A surface that mixes basic strands, an acidic helix end and exposed aromatic rings poses a chemical problem: a binder must satisfy charges of both signs while covering the nonpolar patches between them. Our target is a GIY-YIG nuclease family protein from a Dehalococcoidia bacterium, and our binder is a nanobody, with each chain numbered sequentially. Every structure and outcome here comes from computation, and none from the bench.

Target: MAINKPWLRFTRENVEKAPDCQGIYEICSLTPEGKRLWRLGKVHNLRQRLITRLTDPPPPENCYFRYFEAGLSHDIDVLAGALFDSYTRPAREAWEEENKP

Starting nanobody: QVQLVESGGGSVQPGGSLRLSCVVSGYTFSVNLVGWFRQVPGKGLEWVSGISRRRGKTYYADSVKGRFTISQDNAKNTVYLQMNSLKPEDTAMYYCAAFILDPRRNGLTIYWGKGTQVTVSS

Here is the predicted structure of the unmutated complex.
């Protein structure tokens, strides 16, 4: 798991507390069957990106999010890759395959 | 914006076969990959298999290689999982999921189906 932080309810109030810096994030919905990842990514501005995720497209019900603030010593591409691997290895491989020459 | 409906689950004896279907609707042109996951109550999701939409490349977890075959019919927006040589440990709720990769390579969005039960027992 690339992000080792508590889950927060995915609300505008909590999202606006996110830092104005680069990082990685993940958003899930909690269903009766368990946690389901909805979106994850890397971004140059965590707060700005998380705000857009509140509305476009609208999130599923009962969402939670978390993020990792990436400092200058971090390689955000490496962090994003580790996050993809922790959830959806075939999706990362498919993404890499679709972007090859 | 993408909906997925699974079908084809049921009960079979060890060594039996089942074919799962996943019908994908909505903004299907944006879907890059469809995957199958399974879950045993009280445990986390386990990835089973995936197929890329554009190139048709298939992926399998080690635990199902040689027994399960994933395929797609893009004219019907349907993905299939043929499950042969079923074992009791394959018993789970099976979910299909559609993966949408951000065109600018910054993220991933996943839509989930509601699942179909597979039970393998004597």
């Amino acid at each position: 798991m690339a992000i080792n932080k508590p889950w927060l309810r995915f609300t505008r109030e909590n999202v606006e507390k996110a830092p104005d810096c680069q990082g990685i994030y993940e958003i899930c919905s909690l269903t009766p069957e368990g946690k389901r990842l909805w979106r994850l990514g890397k971004v140059h501005n965590l707060r700005q990106r998380l705000i857009t995720r509140l509305t476009d497209p609208p999130p599923p019900e009962n969402c939670y999010f978390r993020y990792f603030e990436a400092g200058l010593s971090h390689d955000i591409d490496v962090l994003a890759g580790a996050l993809f691997d922790s959830y959806t290895r075939p999706a990362r491989e498919a993404w890499e395959e679709e972007n090859k020459p | 914006q993408v909906q997925l409906v699974e079908s084809g689950g049921g009960s079979v004896q060890p060594g039996g076969s089942l074919r799962l279907s996943c019908v994908v609707s909505g903004y299907t042109f944006s879907v890059n990959l469809v995957g199958w996951f399974r879950q045993v109550p009280g445990k986390g999701l386990e990835w089973v298999s995936g197929i890329s939409r554009r190139r048709g490349k298939t992926y399998y977890a080690d635990s199902v290689k040689g027994r399960f075959t994933i395929s797609q019919d893009n004219a019907k927006n349907t993905v299939y999982l043929q499950m042969n040589s079923l074992k009791p440990e394959d018993t789970a709720m099976y979910y299909c999921a559609a993966f949408i990769l951000d065109p600018r390579r910054n993220g991933l969005t996943i839509y989930w189906g509601k699942g179909t039960q597979v039970t393998v027992s004597s």

Initially, the binder's CDR3 pairs its backbone with target W38, L40 and K42. Binder L33, F99 and L101 rest against the target helix around A91, and CDR2 arginines meet target E97 and E98. Each candidate is built from, and compared with, the current lead.

With R105D+N106G, predicted association seems to hold, and the starting design stays. In CDR3, position 105 trades target W95 and N99 for salt bridges to R49 and R53, while glycine loses the backbone hydrogen bond to target K42. Gain and loss may cancel.

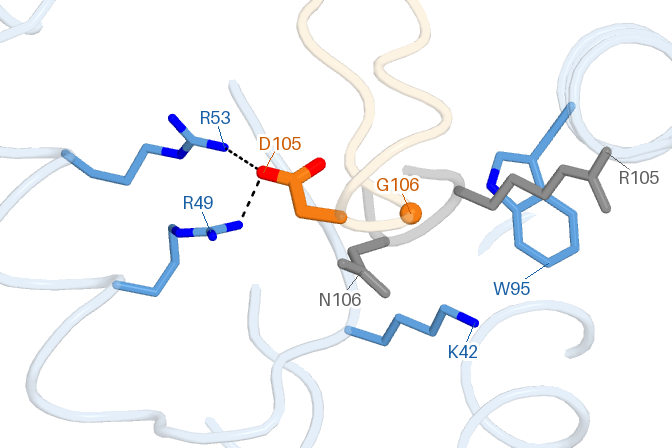
R105D+N106G near target K42, R49, R53 and W95, with old side chains gray, new ones orange and target residues blue. In every panel, a dashed line is a polar contact in that particular model; the text goes by what most predictions agree on, which may be fewer bonds.

If the binder undergoes R55S+R105M+Y111F, its complex is predicted to form less readily. Serine gives up CDR2's salt bridge to target E97, methionine moves to target R49 and R53, and CDR3 position 111 loses its faint contact. The missing charge pair is a plausible cost, though not isolated.

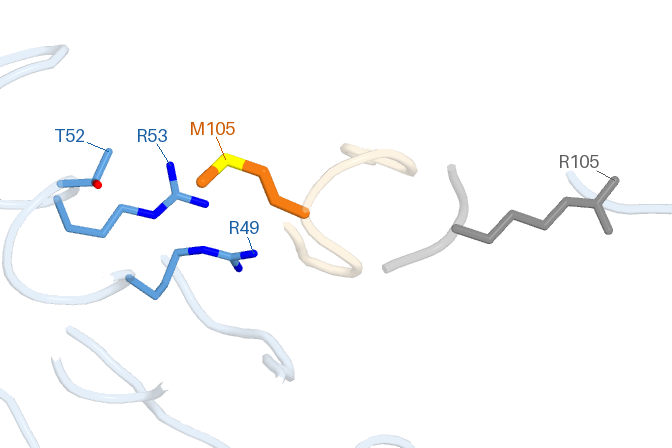
R105M near target R49, T52 and R53.

The combination L33I+R105F+Y111V seems to hurt modelled binding. Isoleucine in CDR1 adds target A94, but F105 leaves target W95 for R49, V111 makes no lasting contact, and binder L108 loses target F84. Reduced cover of the target's aromatic rings may be responsible.

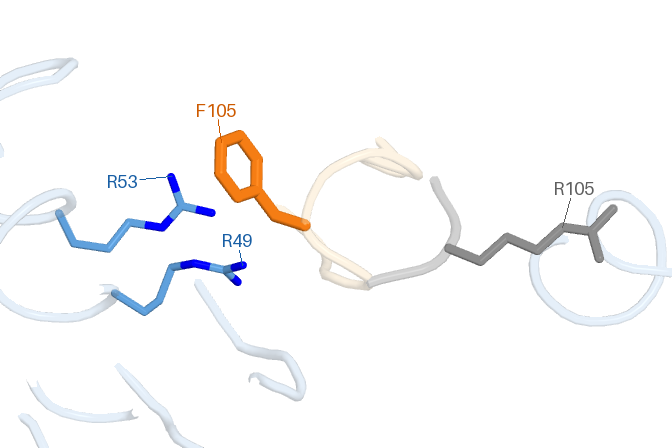
R105F near target R49 and R53.

With N106E, predicted affinity stays where it was, and the lead is unchanged. Glutamate keeps the backbone bond to target K42 and adds a salt bridge to R49. An exposed ion pair may only repay the cost of shedding water.

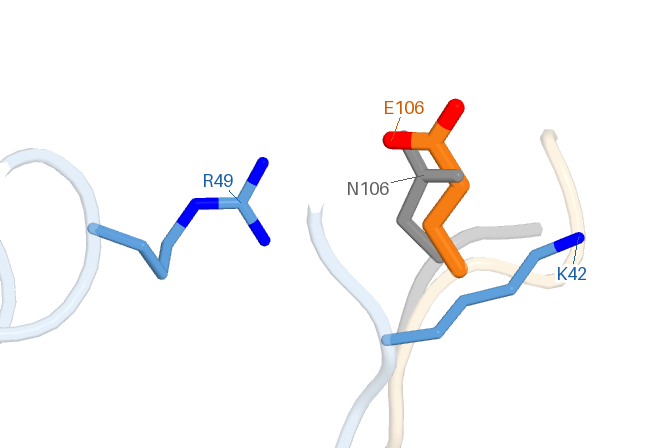
N106E near target K42 and R49.

The N106E+I110V variant is a keeper, predicted to bind better, and becomes the current lead. E106 behaves as before, and valine in CDR3 retains isoleucine's contact with target L37 and backbone bond to W38. Since N106E alone is neutral, I110V appears to matter, by itself or in partnership, though its contacts do not explain why.

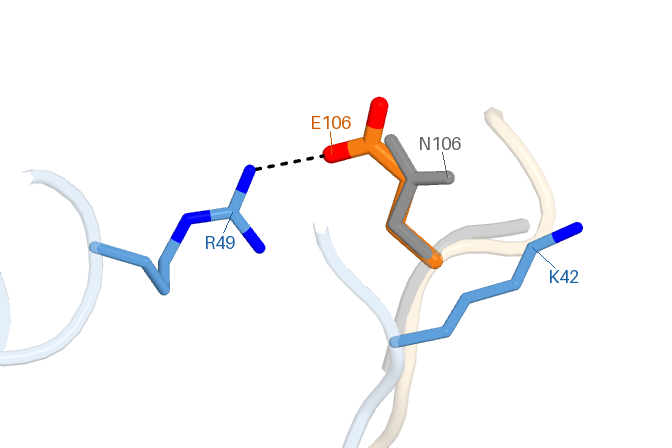
N106E with target K42 and R49.

Set against the current lead, S52A is indistinguishable in predicted binding and is left behind. This CDR2 serine only grazes target E98, so alanine has little to lose, although binder R55 also loosens its hold on target E97.

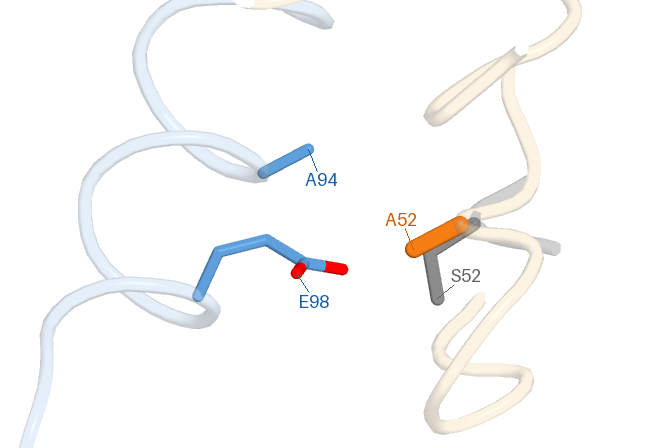
S52A near target A94 and E98.

With L33Y+L101F+G107E, predicted association seems to improve, and all three are carried forward. Y33 adds target P90 to A91 and A94, and F101 adds target F84 to W95. Where CDR3's glycine made only glancing contact, E107 hydrogen-bonds to target Y25 and forms salt bridges with R39 and R53. Broader nonpolar cover and complementary charge could both contribute, and we cannot divide the credit.

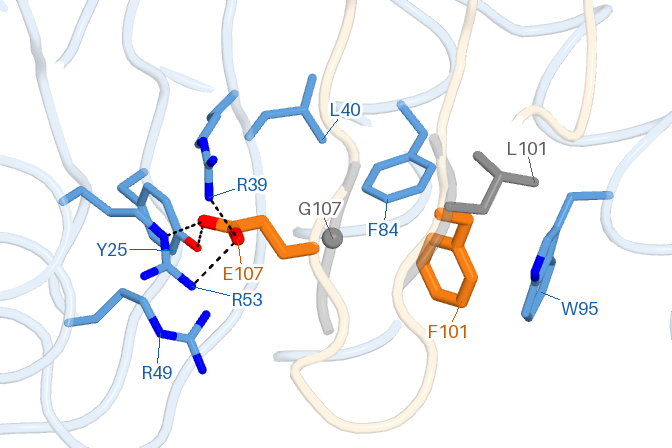
G107E and L101F among target Y25, R39, R49, R53, F84 and W95.

If the binder undergoes F101L+E106Y, the complex is expected to form as readily, so the lead stands. Leucine still reaches target F84 and W95, and adds A91. Tyrosine keeps the backbone bond to target K42, exchanging a salt bridge there, and an unfavorable approach to D77, for contact with A80, G81 and F84. Position 106 apparently need not be acidic.

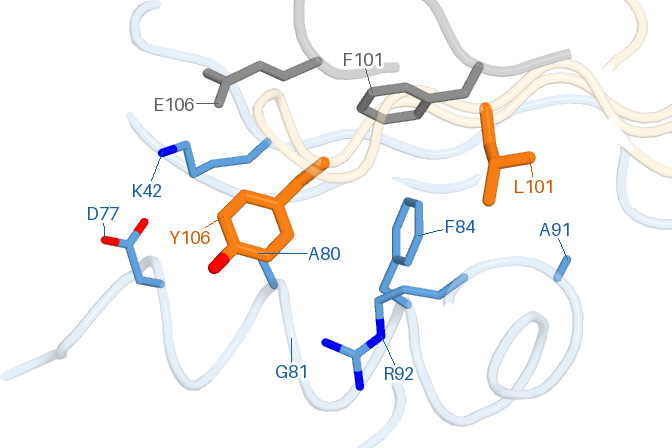
E106Y and F101L among target K42, D77, A80, G81, F84 and A91.

The pair F101W+E107N seems to hurt computed binding. Tryptophan keeps target F84 and W95 and adds R92. Asparagine hydrogen-bonds to target Y25, R49 and R53 but cannot form salt bridges. Lost charge is a reasonable suspect, although the larger ring may also contribute.

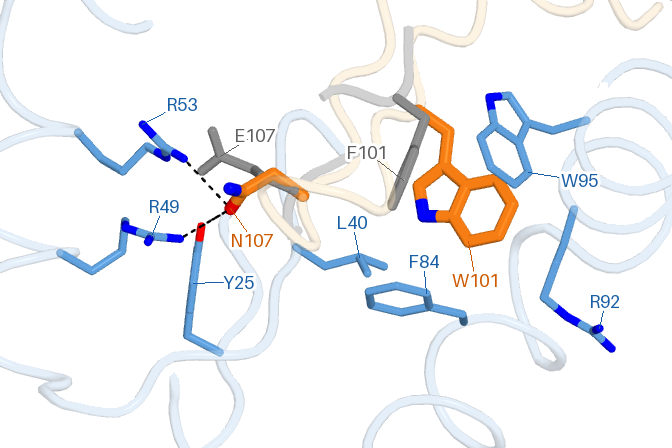
E107N and F101W among target Y25, R49, R53, F84, R92 and W95.

With N32S+S52A+E107T, predicted affinity falls. CDR1 position 32 remains peripheral, and alanine removes a hydrogen bond that S52 now makes to target E98. Threonine offers a hydrogen bond to target R53 in place of glutamate's salt bridges and bond to Y25. Either polar loss could matter.

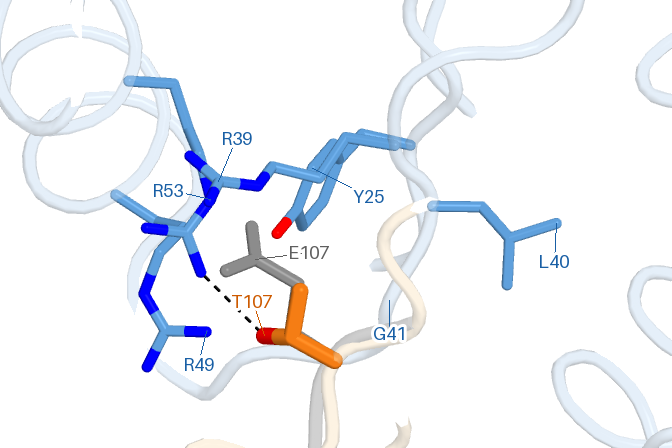
E107T near target Y25, R39, R49 and R53.

The R105G variant is predicted to bind better and takes over as the current lead. Arginine had a backbone bond to target R49 but held its positive charge near R53, whereas glycine merely brushes target W95. Binder framework residues F37 and W47 gain target Y87, and binder R55 gains a salt bridge to target E97. Relief of repulsion may help, as may glycine's small size and flexibility, since earlier candidates that removed this charge brought no gain.

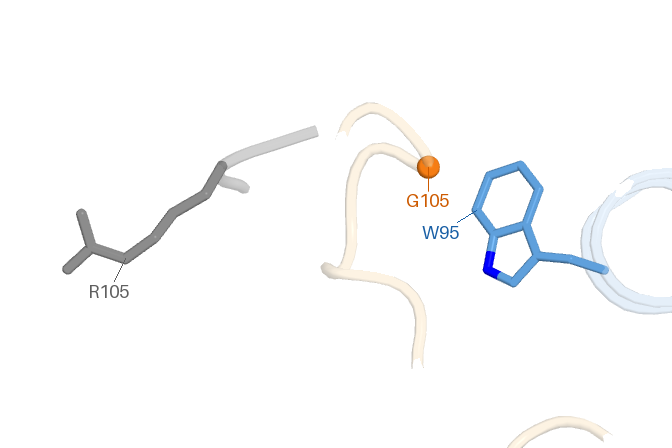
R105G beside target W95.

Against this lead, G105F+E107N is far inferior in predicted binding. Phenylalanine settles against target R49, while asparagine keeps only the hydrogen bond to target Y25, losing salt bridges to R49 and R53. The framework also loses target Y87. Restored bulk and lost charge may compound each other.

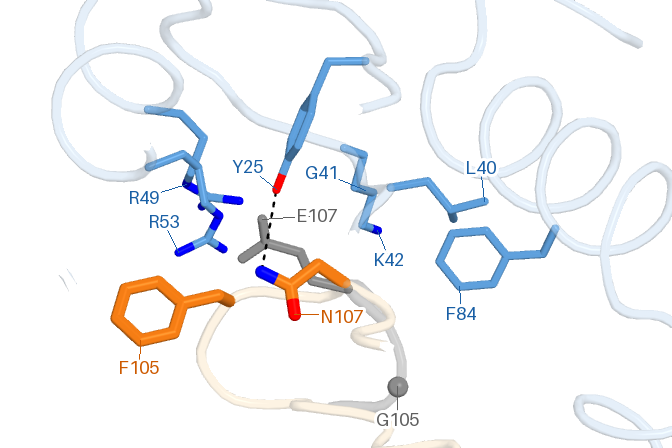
E107N and G105F near target Y25, K42, R49 and R53.

With R54I+F101H+E106D, modelled association seems to deteriorate. Isoleucine in CDR2 loses one hydrogen bond to target E98, and the more polar histidine keeps target F84 and W95 but loses A91 and R92. Aspartate gains a salt bridge to target K42, which apparently cannot offset the losses.

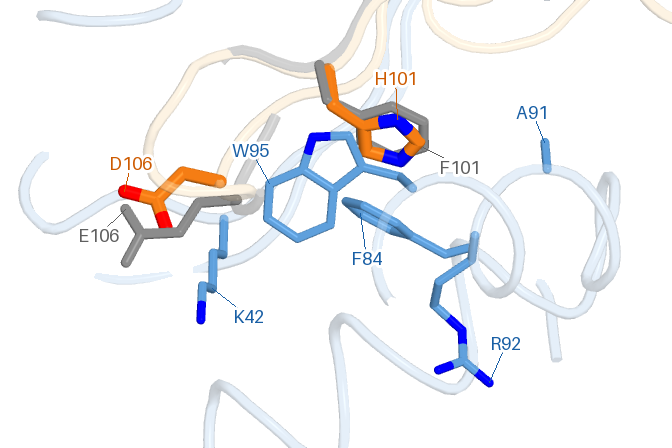
F101H and E106D near target K42, F84, A91, R92 and W95.

If the binder undergoes F101L alone, the complex is predicted to form less readily. Leucine retains target F84 and W95 and gains a backbone bond to the latter, but releases A91 and R92, and the framework loses target Y87. Phenylalanine seems to fill this space better. The earlier tolerance of leucine may reflect compensation by Y106, or a different lead.

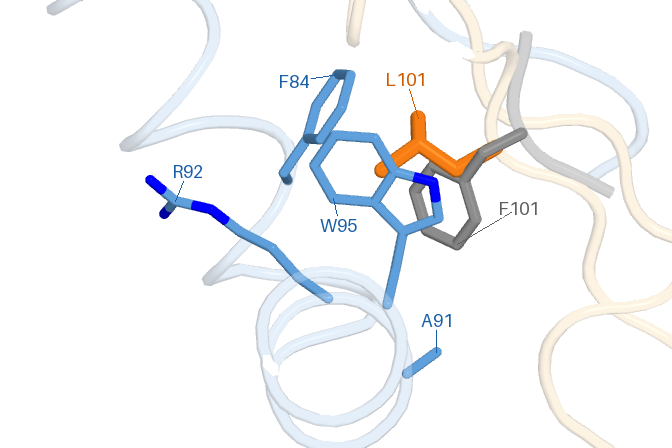
F101L among target F84, A91, R92 and W95.

The set Y33W+P103S+Y111W seems not to matter for predicted binding and is not adopted. W33 keeps target P90 and A91 but loses A94, while CDR3 position 103 stays marginal. W111 makes firmer contact with target W38 and P57, perhaps balancing some lost CDR2 contacts with target E97 and E98.

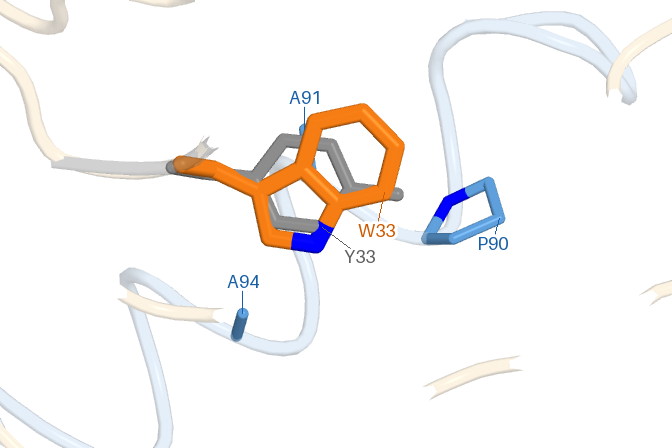
Y33W beside target P90, A91 and A94.

With Y33Q+R55S+Y59Q, computed affinity falls. Q33 retains only target P90, and S55 gives up arginine's salt bridge and hydrogen bonds at target E97 and E98. In CDR2, Q59 trades contact with target A94 for a hydrogen bond to E93. The whole binder shifts, suggesting that these residues together seat it on the helix.

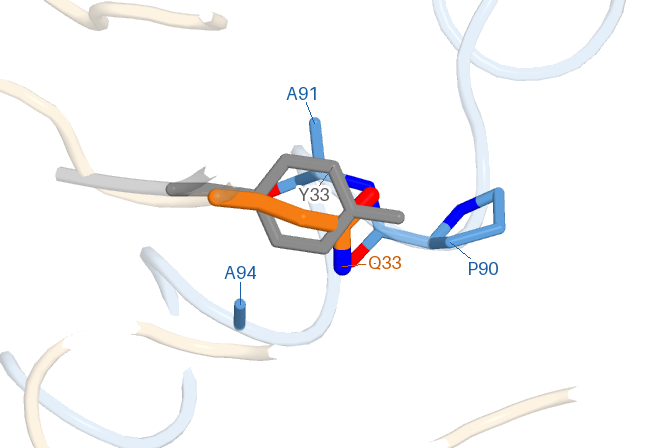
Y33Q beside target P90, A91 and A94.

The E107W variant is one to drop, with weaker predicted binding. Tryptophan only skims the site, losing the hydrogen bond to target Y25 and the salt bridges to R49 and R53. This single substitution suggests that bulk cannot replace a carboxylate among these arginines.

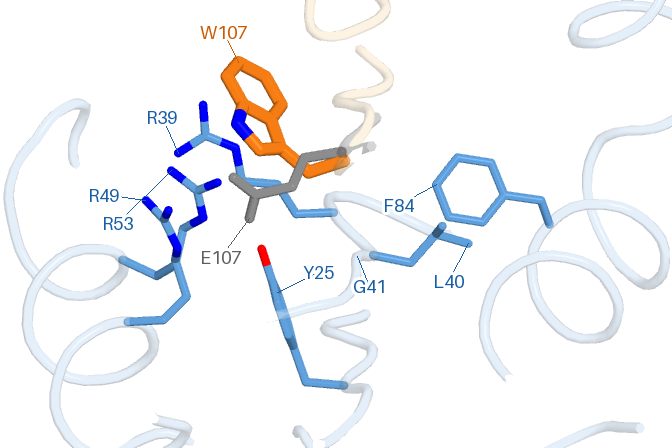
E107W near target Y25, R39, R53 and F84.

Compared with the current lead, Y59D+E106K is inferior in predicted binding. Aspartate loses target A94, and neighboring CDR2 contacts with target E98 weaken. Lysine preserves the backbone bond to target K42 but places two positive charges together. Either substitution could be responsible.

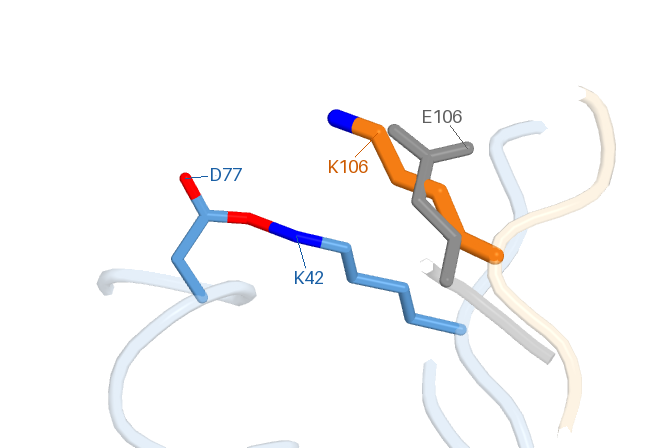
E106K near target K42 and D77.

With E107T, predicted association seems to deteriorate. Threonine hydrogen-bonds to target R49 and R53 but loses Y25, V43 and both salt bridges, and the framework again releases target Y87. Neutral hydrogen bonding appears insufficient here, so glutamate's charge and reach probably both count.

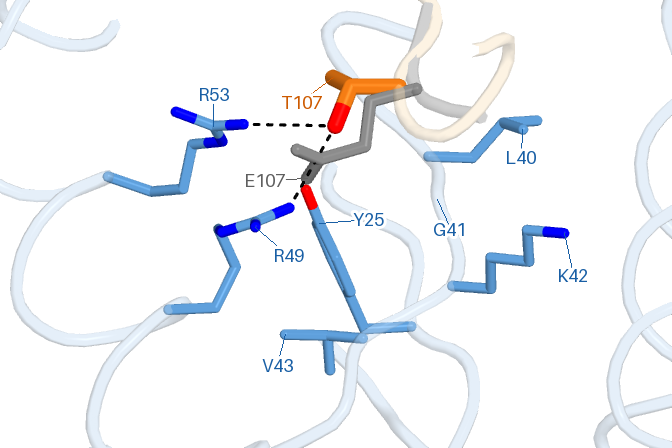
E107T near target Y25, V43, R49 and R53.

The best design overall carries L33Y+L101F+R105G+N106E+G107E+I110V. It is predicted to bind far better than the starting nanobody, with a confidently modelled interface.

Final nanobody: QVQLVESGGGSVQPGGSLRLSCVVSGYTFSVNYVGWFRQVPGKGLEWVSGISRRRGKTYYADSVKGRFTISQDNAKNTVYLQMNSLKPEDTAMYYCAAFIFDPRGEELTVYWGKGTQVTVSS

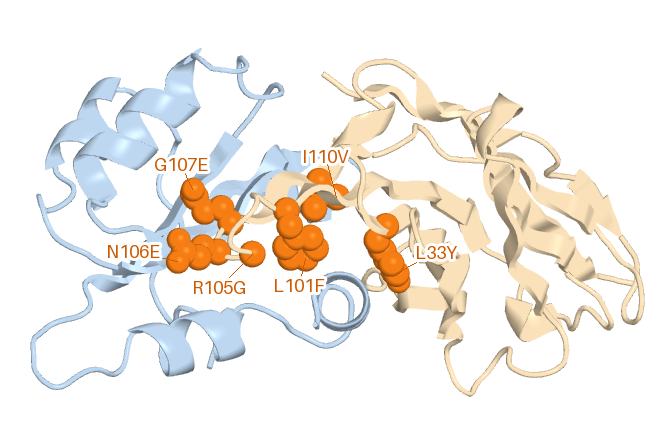
The final complex, with the target pale blue, the binder pale orange and side chains that differ from the start as orange spheres.

What does this target want? The predictions favor a CDR3 whose positions 106, 108 and 110 pair through their backbones with target K42, L40 and W38. They favor glutamate at binder 107, facing target Y25, R49 and R53, and glycine at 105. Phenylalanine suits binder 101, between target F84 and W95, and valine suits 110, at least alongside E106. Position 106 itself is more permissive.

On the target helix, the predictions favor an aromatic residue at binder 33 over P90 and A91, Y59 against A94, and R54 and R55 at the acidic E97 and E98, though this evidence comes from combined substitutions. Binder framework contacts with target R36 and Y87 complete the interface. The clearest things to avoid are a neutral residue at 107, arginine at 105 and a smaller side chain at 101. Large hydrophobic residues at 105, lysine at 106 and stripping the CDR2 arginines also look unfavorable, with less certainty.